Target, a YlbF family regulator: MKQLNHSLDYAKKINDYLLNLEVIKEYQKYEKIIHQDNKIIELEAKIKAYQKKIVNQKANQDENVVETIEEYQKIKNDFENHPIVVNYLYLKEEVDEILQSITSYINGQLLK

Starting antibody Fv: VH: QVQLQQSGPRLVRPSQTLSLTCAISGDSITTEFIRWSWIRQSPSRGLEWLGRTARLSPSNNKYAVSVESRITVNPDTSRNQFTLQLNSVTPEDTALYYCARAHTRPGAIHLLDYWGQGTLVTVSS VL: QSALTQPASVSGSPGQSITISCTGTSSDVGAFAYVHWYQQHPDKAPKVLLYEVSKRPSGVSSRFSGSKSGNTASLTISGLQAEDQADYHCQSIESIFRVVFGGGTKLTVL

The predicted pose of the binder on its target:
Amino acid sequence: MKQLNHSLDYAKKINDYLLNLEVIKEYQKYEKIIHQDNKIIELEAKIKAYQKKIVNQKANQDENVVETIEEYQKIKNDFENHPIVVNYLYLKEEVDEILQSITSYINGQLLK
Amino acid sequence: QVQLQQSGPRLVRPSQTLSLTCAISGDSITTEFIRWSWIRQSPSRGLEWLGRTARLSPSNNKYAVSVESRITVNPDTSRNQFTLQLNSVTPEDTALYYCARAHTRPGAIHLLDYWGQGTLVTVSS
Amino acid sequence: QSALTQPASVSGSPGQSITISCTGTSSDVGAFAYVHWYQQHPDKAPKVLLYEVSKRPSGVSSRFSGSKSGNTASLTISGLQAEDQADYHCQSIESIFRVVFGGGTKLTVL
């Protein structure tokens, strides 16, 4: 129990550092906006429905799968080019690189 | 003041590798919300974006589809510079090559605010 | 075919207003949320003229303005001057992490 509490103390320090980074604050802002935007929510739902339809059509060797993929690509492009989504995905790339660098550093030290 | 200084050979033979270097002063290759890009310009195709660095991991670099099988951009944090390598060149790769600083912050995504001086590279026998 | 379409050339007389168009092939309105414009004088690198459709960086004259409607962005130069003679390039997102430029427009001041 006490060793677990010490590890949590260091994890909290890392988390406090990350939460004060400007990129993390901006990421959290856009994450909230993206989950509240009705147009983006609609586009996500359509994407998931098309993905499921394509999987089923491939499993059933449905000839219409090519046409469904084309429709899917149009919806996917609308989602990925949405200004709020673009902002979110670039912020997410920055955050993911920070987290990856922390993990890579720790793993590199353990393998010495 | 941010400055980008380009260097590299100006004549490359077909099938060889085009290699250019961009040295950064007044900024860092790892600056938050900044990526480092290569663009080329020819009379027939105008400006053509080639690719850009990730901030930290080169495995996250992004390249234009037209060159992605032949291009590598290598950051060098210790020298504060990045390189362009374009393999298997043909005369179609003759162009004026630029490096540039790109933004990734909301409100300015992909804005190229500082450019190198340009390097005219000719691919011919 | 993801290139942005610009007219190859435009001309105007001093004092006139001119407009340069930049049209994408996508019907997605979001594709032009991040249209940037660059001015390039002969033998020089491009420099930022407008960003995010209509925003002017410090040092750019208010004679330069930008707008967007549908999949077309427009650069307007009012009160045309001799030093405005240059190439003008638009830029947008081809995909999330990839960039595309227009073919460029040569502006001649008569």

The site is mostly helical. Target residues V23, V86, L89, Y90 and L91 offer hydrophobic surface beside the acidic E93, E94 and E97. All structures and binding outcomes here are predicted by computation rather than measured.

Binder residues are marked HC (heavy chain) or LC (light chain) and numbered sequentially along each chain; unmarked residues are the target's. The reference is the best design so far, initially the starting Fv.

## Trial 1

Can the LC F97->H variant out-bind the reference?

Result: No, it is predicted to fall far short. In CDR-L3, LC F97 rests against L89, Y90 and E93. With histidine, no reliable complex emerges, perhaps because a smaller, polar ring suits this patch poorly.

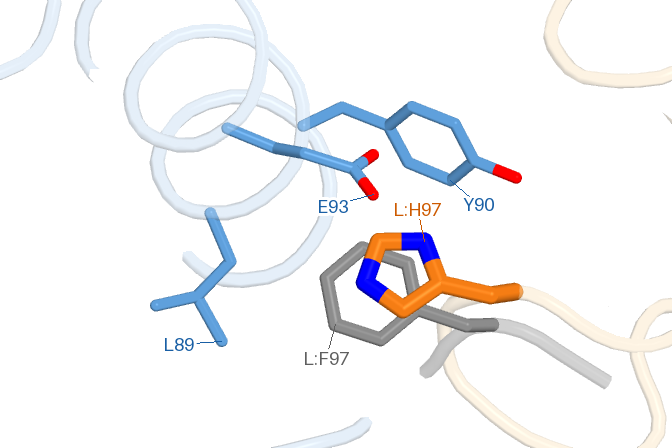
LC F97->H beside L89, Y90 and E93, with the old side chain gray, the new one orange and target residues blue. Here and below, any dashes link polar atoms that lie close in one sampled model; the discussion ignores those that don't recur across predictions.

## Trial 2

If the reference acquires HC I109->L, which way would binding move?

Result: Sharply downward, by prediction. HC I109 in CDR-H3 lies against Y90, and the leucine variant cannot be placed with confidence. Both residues are hydrophobic and equal in size, so branching probably matters.

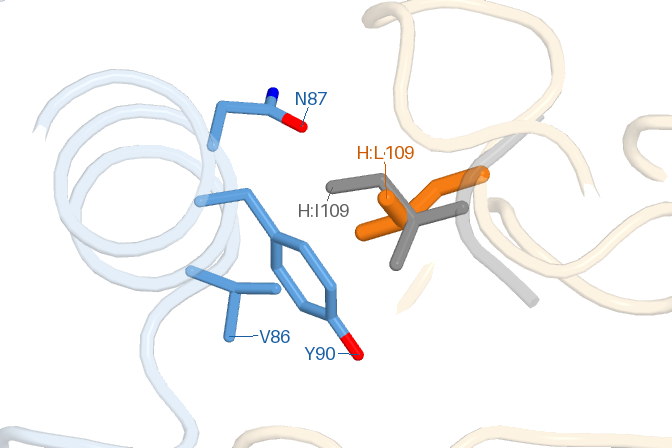
HC I109->L with target V86, N87 and Y90.

## Trial 3

Does HC F33->T strengthen or weaken the complex?

Result: It greatly weakens the modelled complex. HC F33 in CDR-H1 contacts V23 and L91 while its backbone hydrogen-bonds to E94. The variant's placement is uncertain, but threonine is plausibly too small to span those hydrophobic residues.

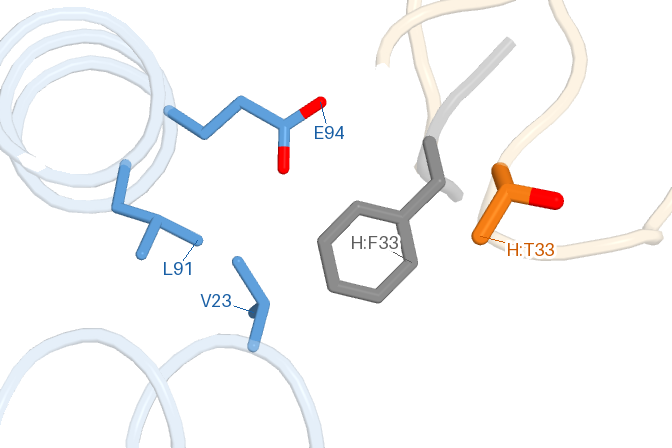
HC F33->T with target V23, L91 and E94.

## Trial 4

Can LC F97->L bind better than the reference?

Result: No, predicted binding is far poorer, with no dependable pose. Leucine keeps the hydrophobic character, so together with trial 1 this suggests that L89, Y90 and E93 favor the broad, flat phenyl ring.

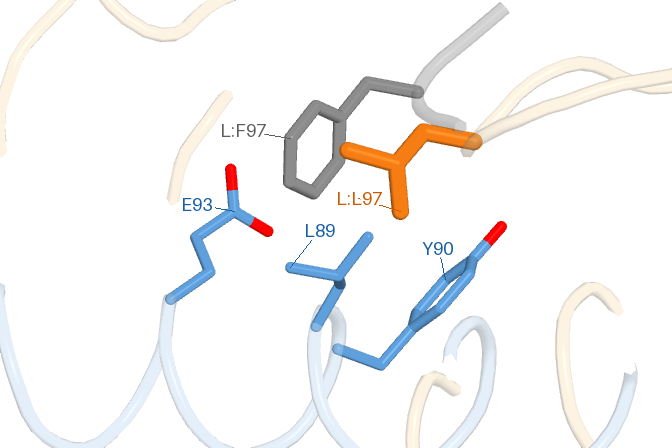
LC F97->L with target L89, Y90 and E93.

## Trial 5

Suppose the reference takes HC A54->R: where would binding go?

Result: Far downward in the prediction. HC A54 in CDR-H2 only grazes E97, and the arginine variant has no convincing fit. Positive charge might seem suited to this acidic surface, but the long side chain may lack room.

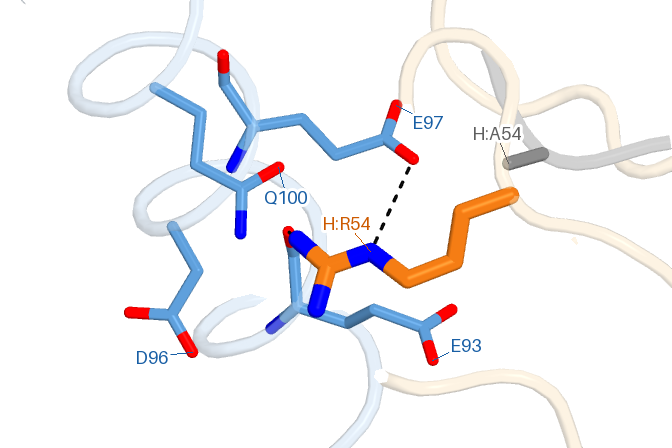
HC A54->R with target E93, D96, E97 and Q100.

## Trial 6

Does HC N60->S / LC Y34->F strengthen or weaken the complex?

Result: Neither; predicted binding is about level, and the reference stays. HC S60 gives up asparagine's hydrogen bond to E97 and just brushes E93. LC F34 loses tyrosine's hydrogen bond to N87 but lies against P83, V86 and N87. Neither bond appears essential, though the mutations could offset each other.

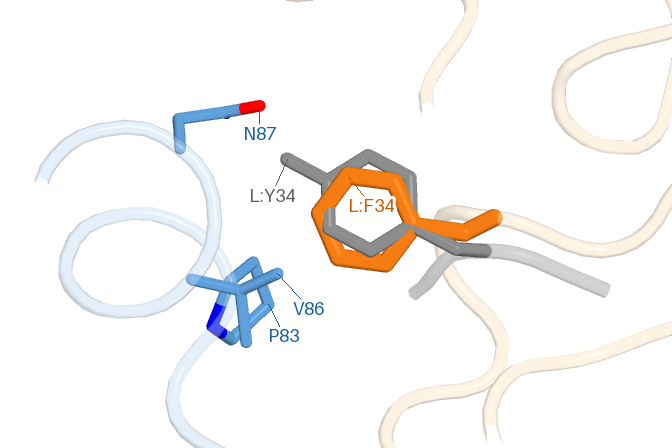
LC Y34->F with target P83, V86 and N87.

## Trial 7

Can the HC N60->W / LC I93->L variant out-bind the reference?

Result: Yes, it is predicted to, and it becomes the reference. HC W60 exchanges the hydrogen bond to E97 for one to Q100 and spreads across E93, D96, E97 and Q100. LC I93 sat against V86, whereas LC L93 only skims V86 and Y90. Tryptophan's wider coverage is a plausible benefit, but this trial does not separate the mutations.

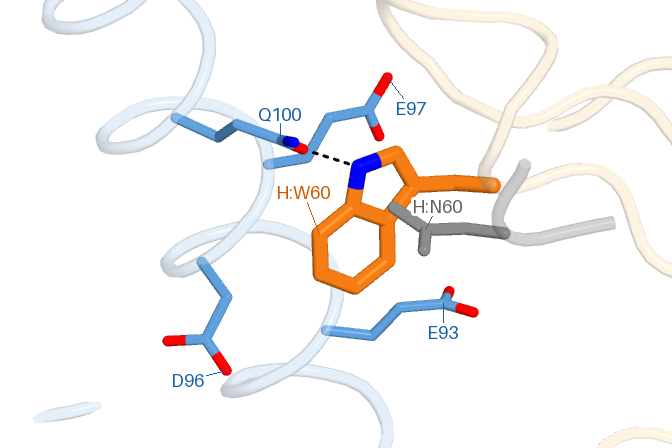
HC N60->W with target E93, D96, E97 and Q100.

## Trial 8

If the reference acquires HC R35->I, which way would binding move?

Result: Steeply downward, as computed. HC R35 in CDR-H1 forms salt bridges with E93 and E94. Isoleucine cannot pair with either carboxylate, which may explain why no trustworthy pose appears.

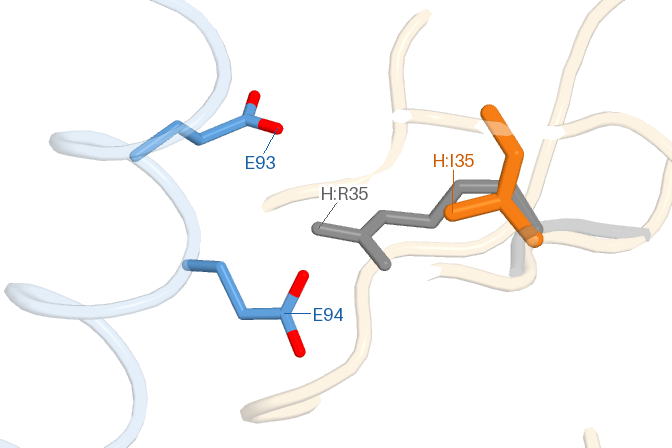
HC R35->I with target E93 and E94, the variant overlaid on the earlier design's pose.

## Trial 9

Does LC V29->T strengthen or weaken the complex?

Result: It strengthens the predicted complex and is carried forward. LC V29 in CDR-L1 has no steady target contact, and threonine hardly reaches D78. Nearby, LC A33 gains packing and a backbone-to-backbone hydrogen bond with N81, while LC A31 and LC F32 lose contact with it. The benefit may be indirect, through a shift of the loop.

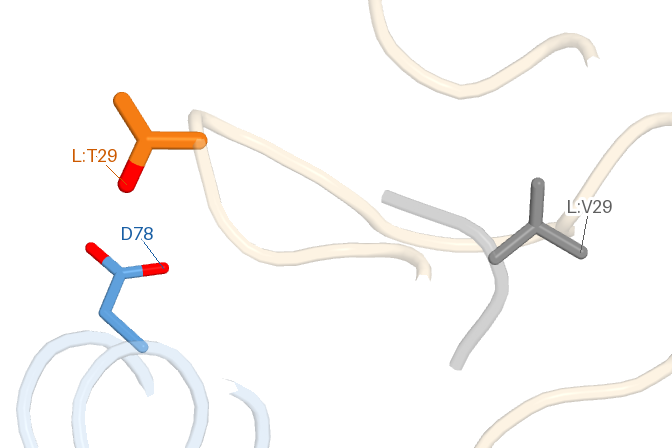
LC V29->T with target D78, the old binder overlaid on the new pose.

## Trial 10

Can HC W60->D / LC F97->G out-bind the reference?

Result: No, it is expected to fall far short. HC D60 replaces tryptophan's broad contact with a negative charge beside E97. LC G97 loses the ring's contacts with L89 and Y90, and the salt bridge from HC R52 to E93 also disappears. Repulsion and lost packing could both contribute.

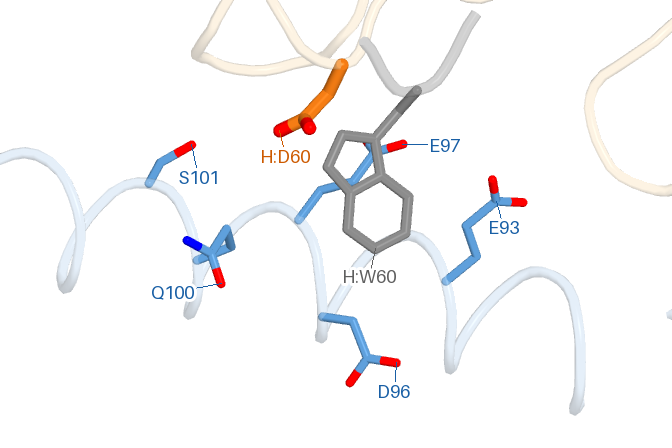
HC W60->D with target E93, D96, E97, Q100 and S101.

## Trial 11

With HC W60->L, which direction would binding take?

Result: Far downward, according to the prediction. Leucine still meets E97 and Q100 but loses E93, D96 and the hydrogen bond to Q100. This single mutation suggests that tryptophan's breadth and ring NH offer more than hydrophobicity alone.

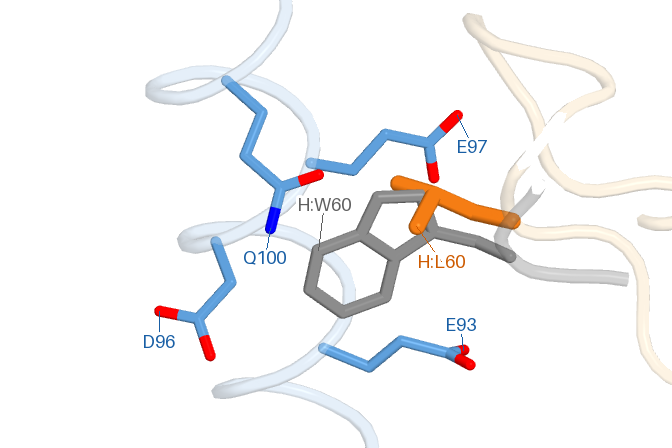
HC W60->L with target E93, D96, E97 and Q100.

## Trial 12

Does HC R55->S strengthen or weaken the complex?

Result: It weakens the computed complex. HC R55 in CDR-H2 lies along E94 and forms a salt bridge with it. Serine keeps the backbone hydrogen bond to E97 and adds another, but leaves E94. New salt bridges from HC R52 and HC K62 apparently do not compensate.

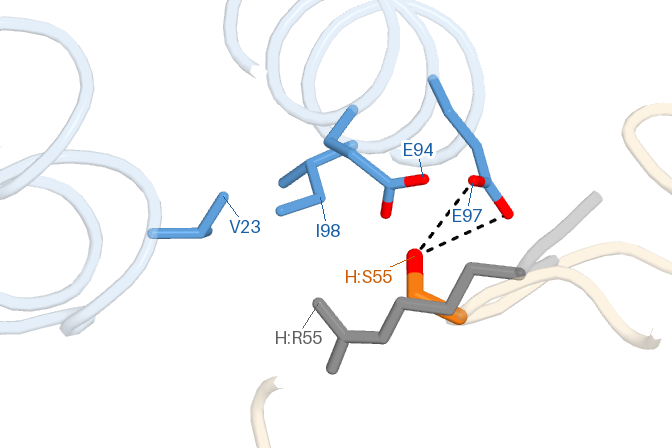
HC R55->S with target V23, E94, E97 and I98.

## Trial 13

Can the HC R55->Y variant out-bind the reference?

Result: No, its predicted binding falls short. Tyrosine reaches V23 and I98 but gives up the E94 salt bridge. As with serine, HC F33 also loses its contacts with L91 and E94, so arginine may both pair with the acid and help seat the neighboring loop.

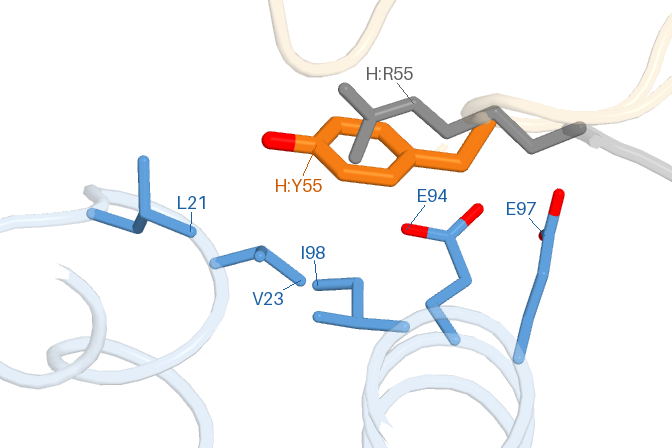
HC R55->Y with target L21, V23, E94, E97 and I98.

## Trial 14

If the reference acquires HC H110->W / LC G30->Q, where would binding move?

Result: Downward, by prediction. In CDR-H3, HC W110 stays against Y90 but lacks histidine's hydrogen bond to it. LC G30 scarcely meets D78, whereas glutamine contacts D78, N81, H82 and P83. The lost bond may outweigh the added contact, though neither mutation is tested alone.

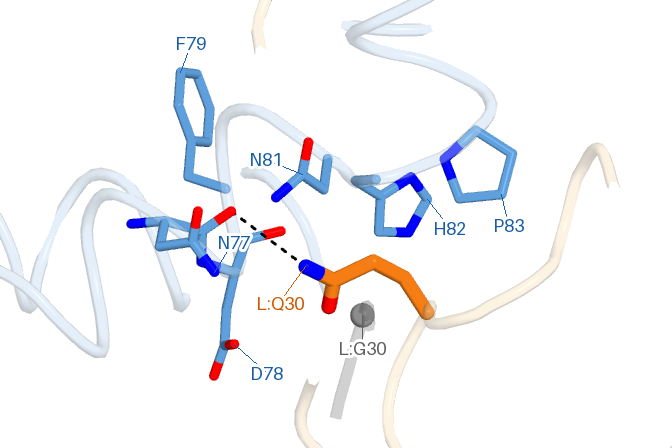
LC G30->Q with target residues including D78, N81, H82 and P83.

## Trial 15

Does HC H110->N strengthen or weaken the complex?

Result: It strengthens the modelled complex and joins the reference. Like histidine, asparagine touches and hydrogen-bonds to Y90. Elsewhere, LC A33 loses its backbone bond to N81, so the contacts do not explain the gain.

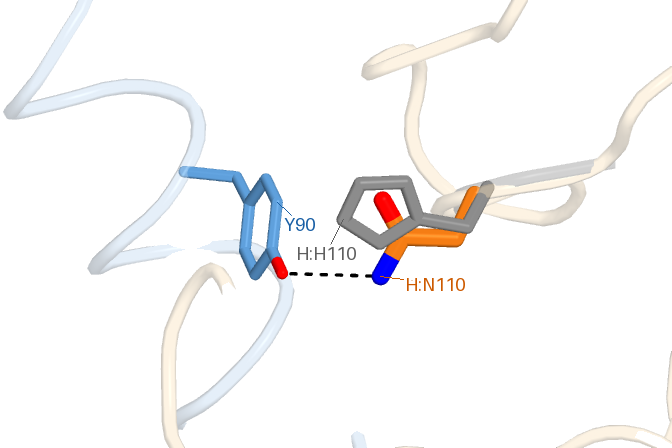
HC H110->N with target Y90.

## What the target favors

The best design carries HC N60->W / HC H110->N / LC V29->T / LC I93->L. It is predicted to bind far better than the start, with a confidently modelled interface.

Its sequence: VH: QVQLQQSGPRLVRPSQTLSLTCAISGDSITTEFIRWSWIRQSPSRGLEWLGRTARLSPSWNKYAVSVESRITVNPDTSRNQFTLQLNSVTPEDTALYYCARAHTRPGAINLLDYWGQGTLVTVSS VL: QSALTQPASVSGSPGQSITISCTGTSSDTGAFAYVHWYQQHPDKAPKVLLYEVSKRPSGVSSRFSGSKSGNTASLTISGLQAEDQADYHCQSLESIFRVVFGGGTKLTVL

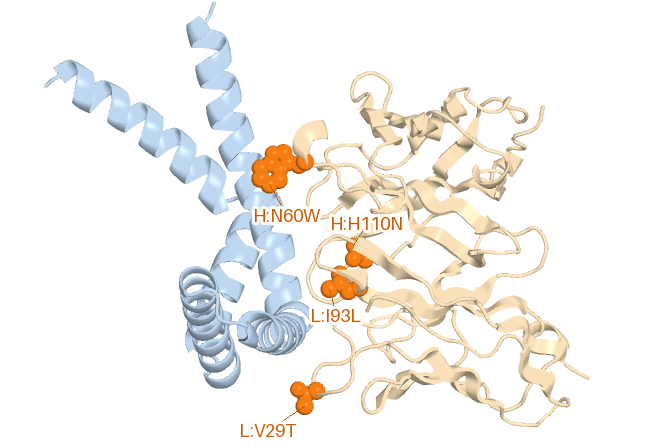
The final complex, with the target pale blue, the binder pale orange and side chains that differ from the start as orange spheres.

On the hydrophobic surface, the predictions favor specific shapes: phenyl rings at HC F33 against V23 and L91 and at LC F97 against L89 and Y90, plus the beta-branched HC I109 against Y90. They also prefer a compact hydrogen-bonding partner for Y90 at HC N110, and the small, polar LC T29 at the rim.

Along the acidic stretch, they favor arginines at HC R35 and HC R55, pairing with E93 and E94, and the broad ring of HC W60 reaching from E93 to Q100. They argue against shrinking the aromatic residues at HC 33, HC 60 or LC 97, trading away those salt bridges, or adding arginine at HC 54. Negative charge at HC 60 and extra bulk at HC 110 also look unfavorable, though each is seen only alongside another mutation.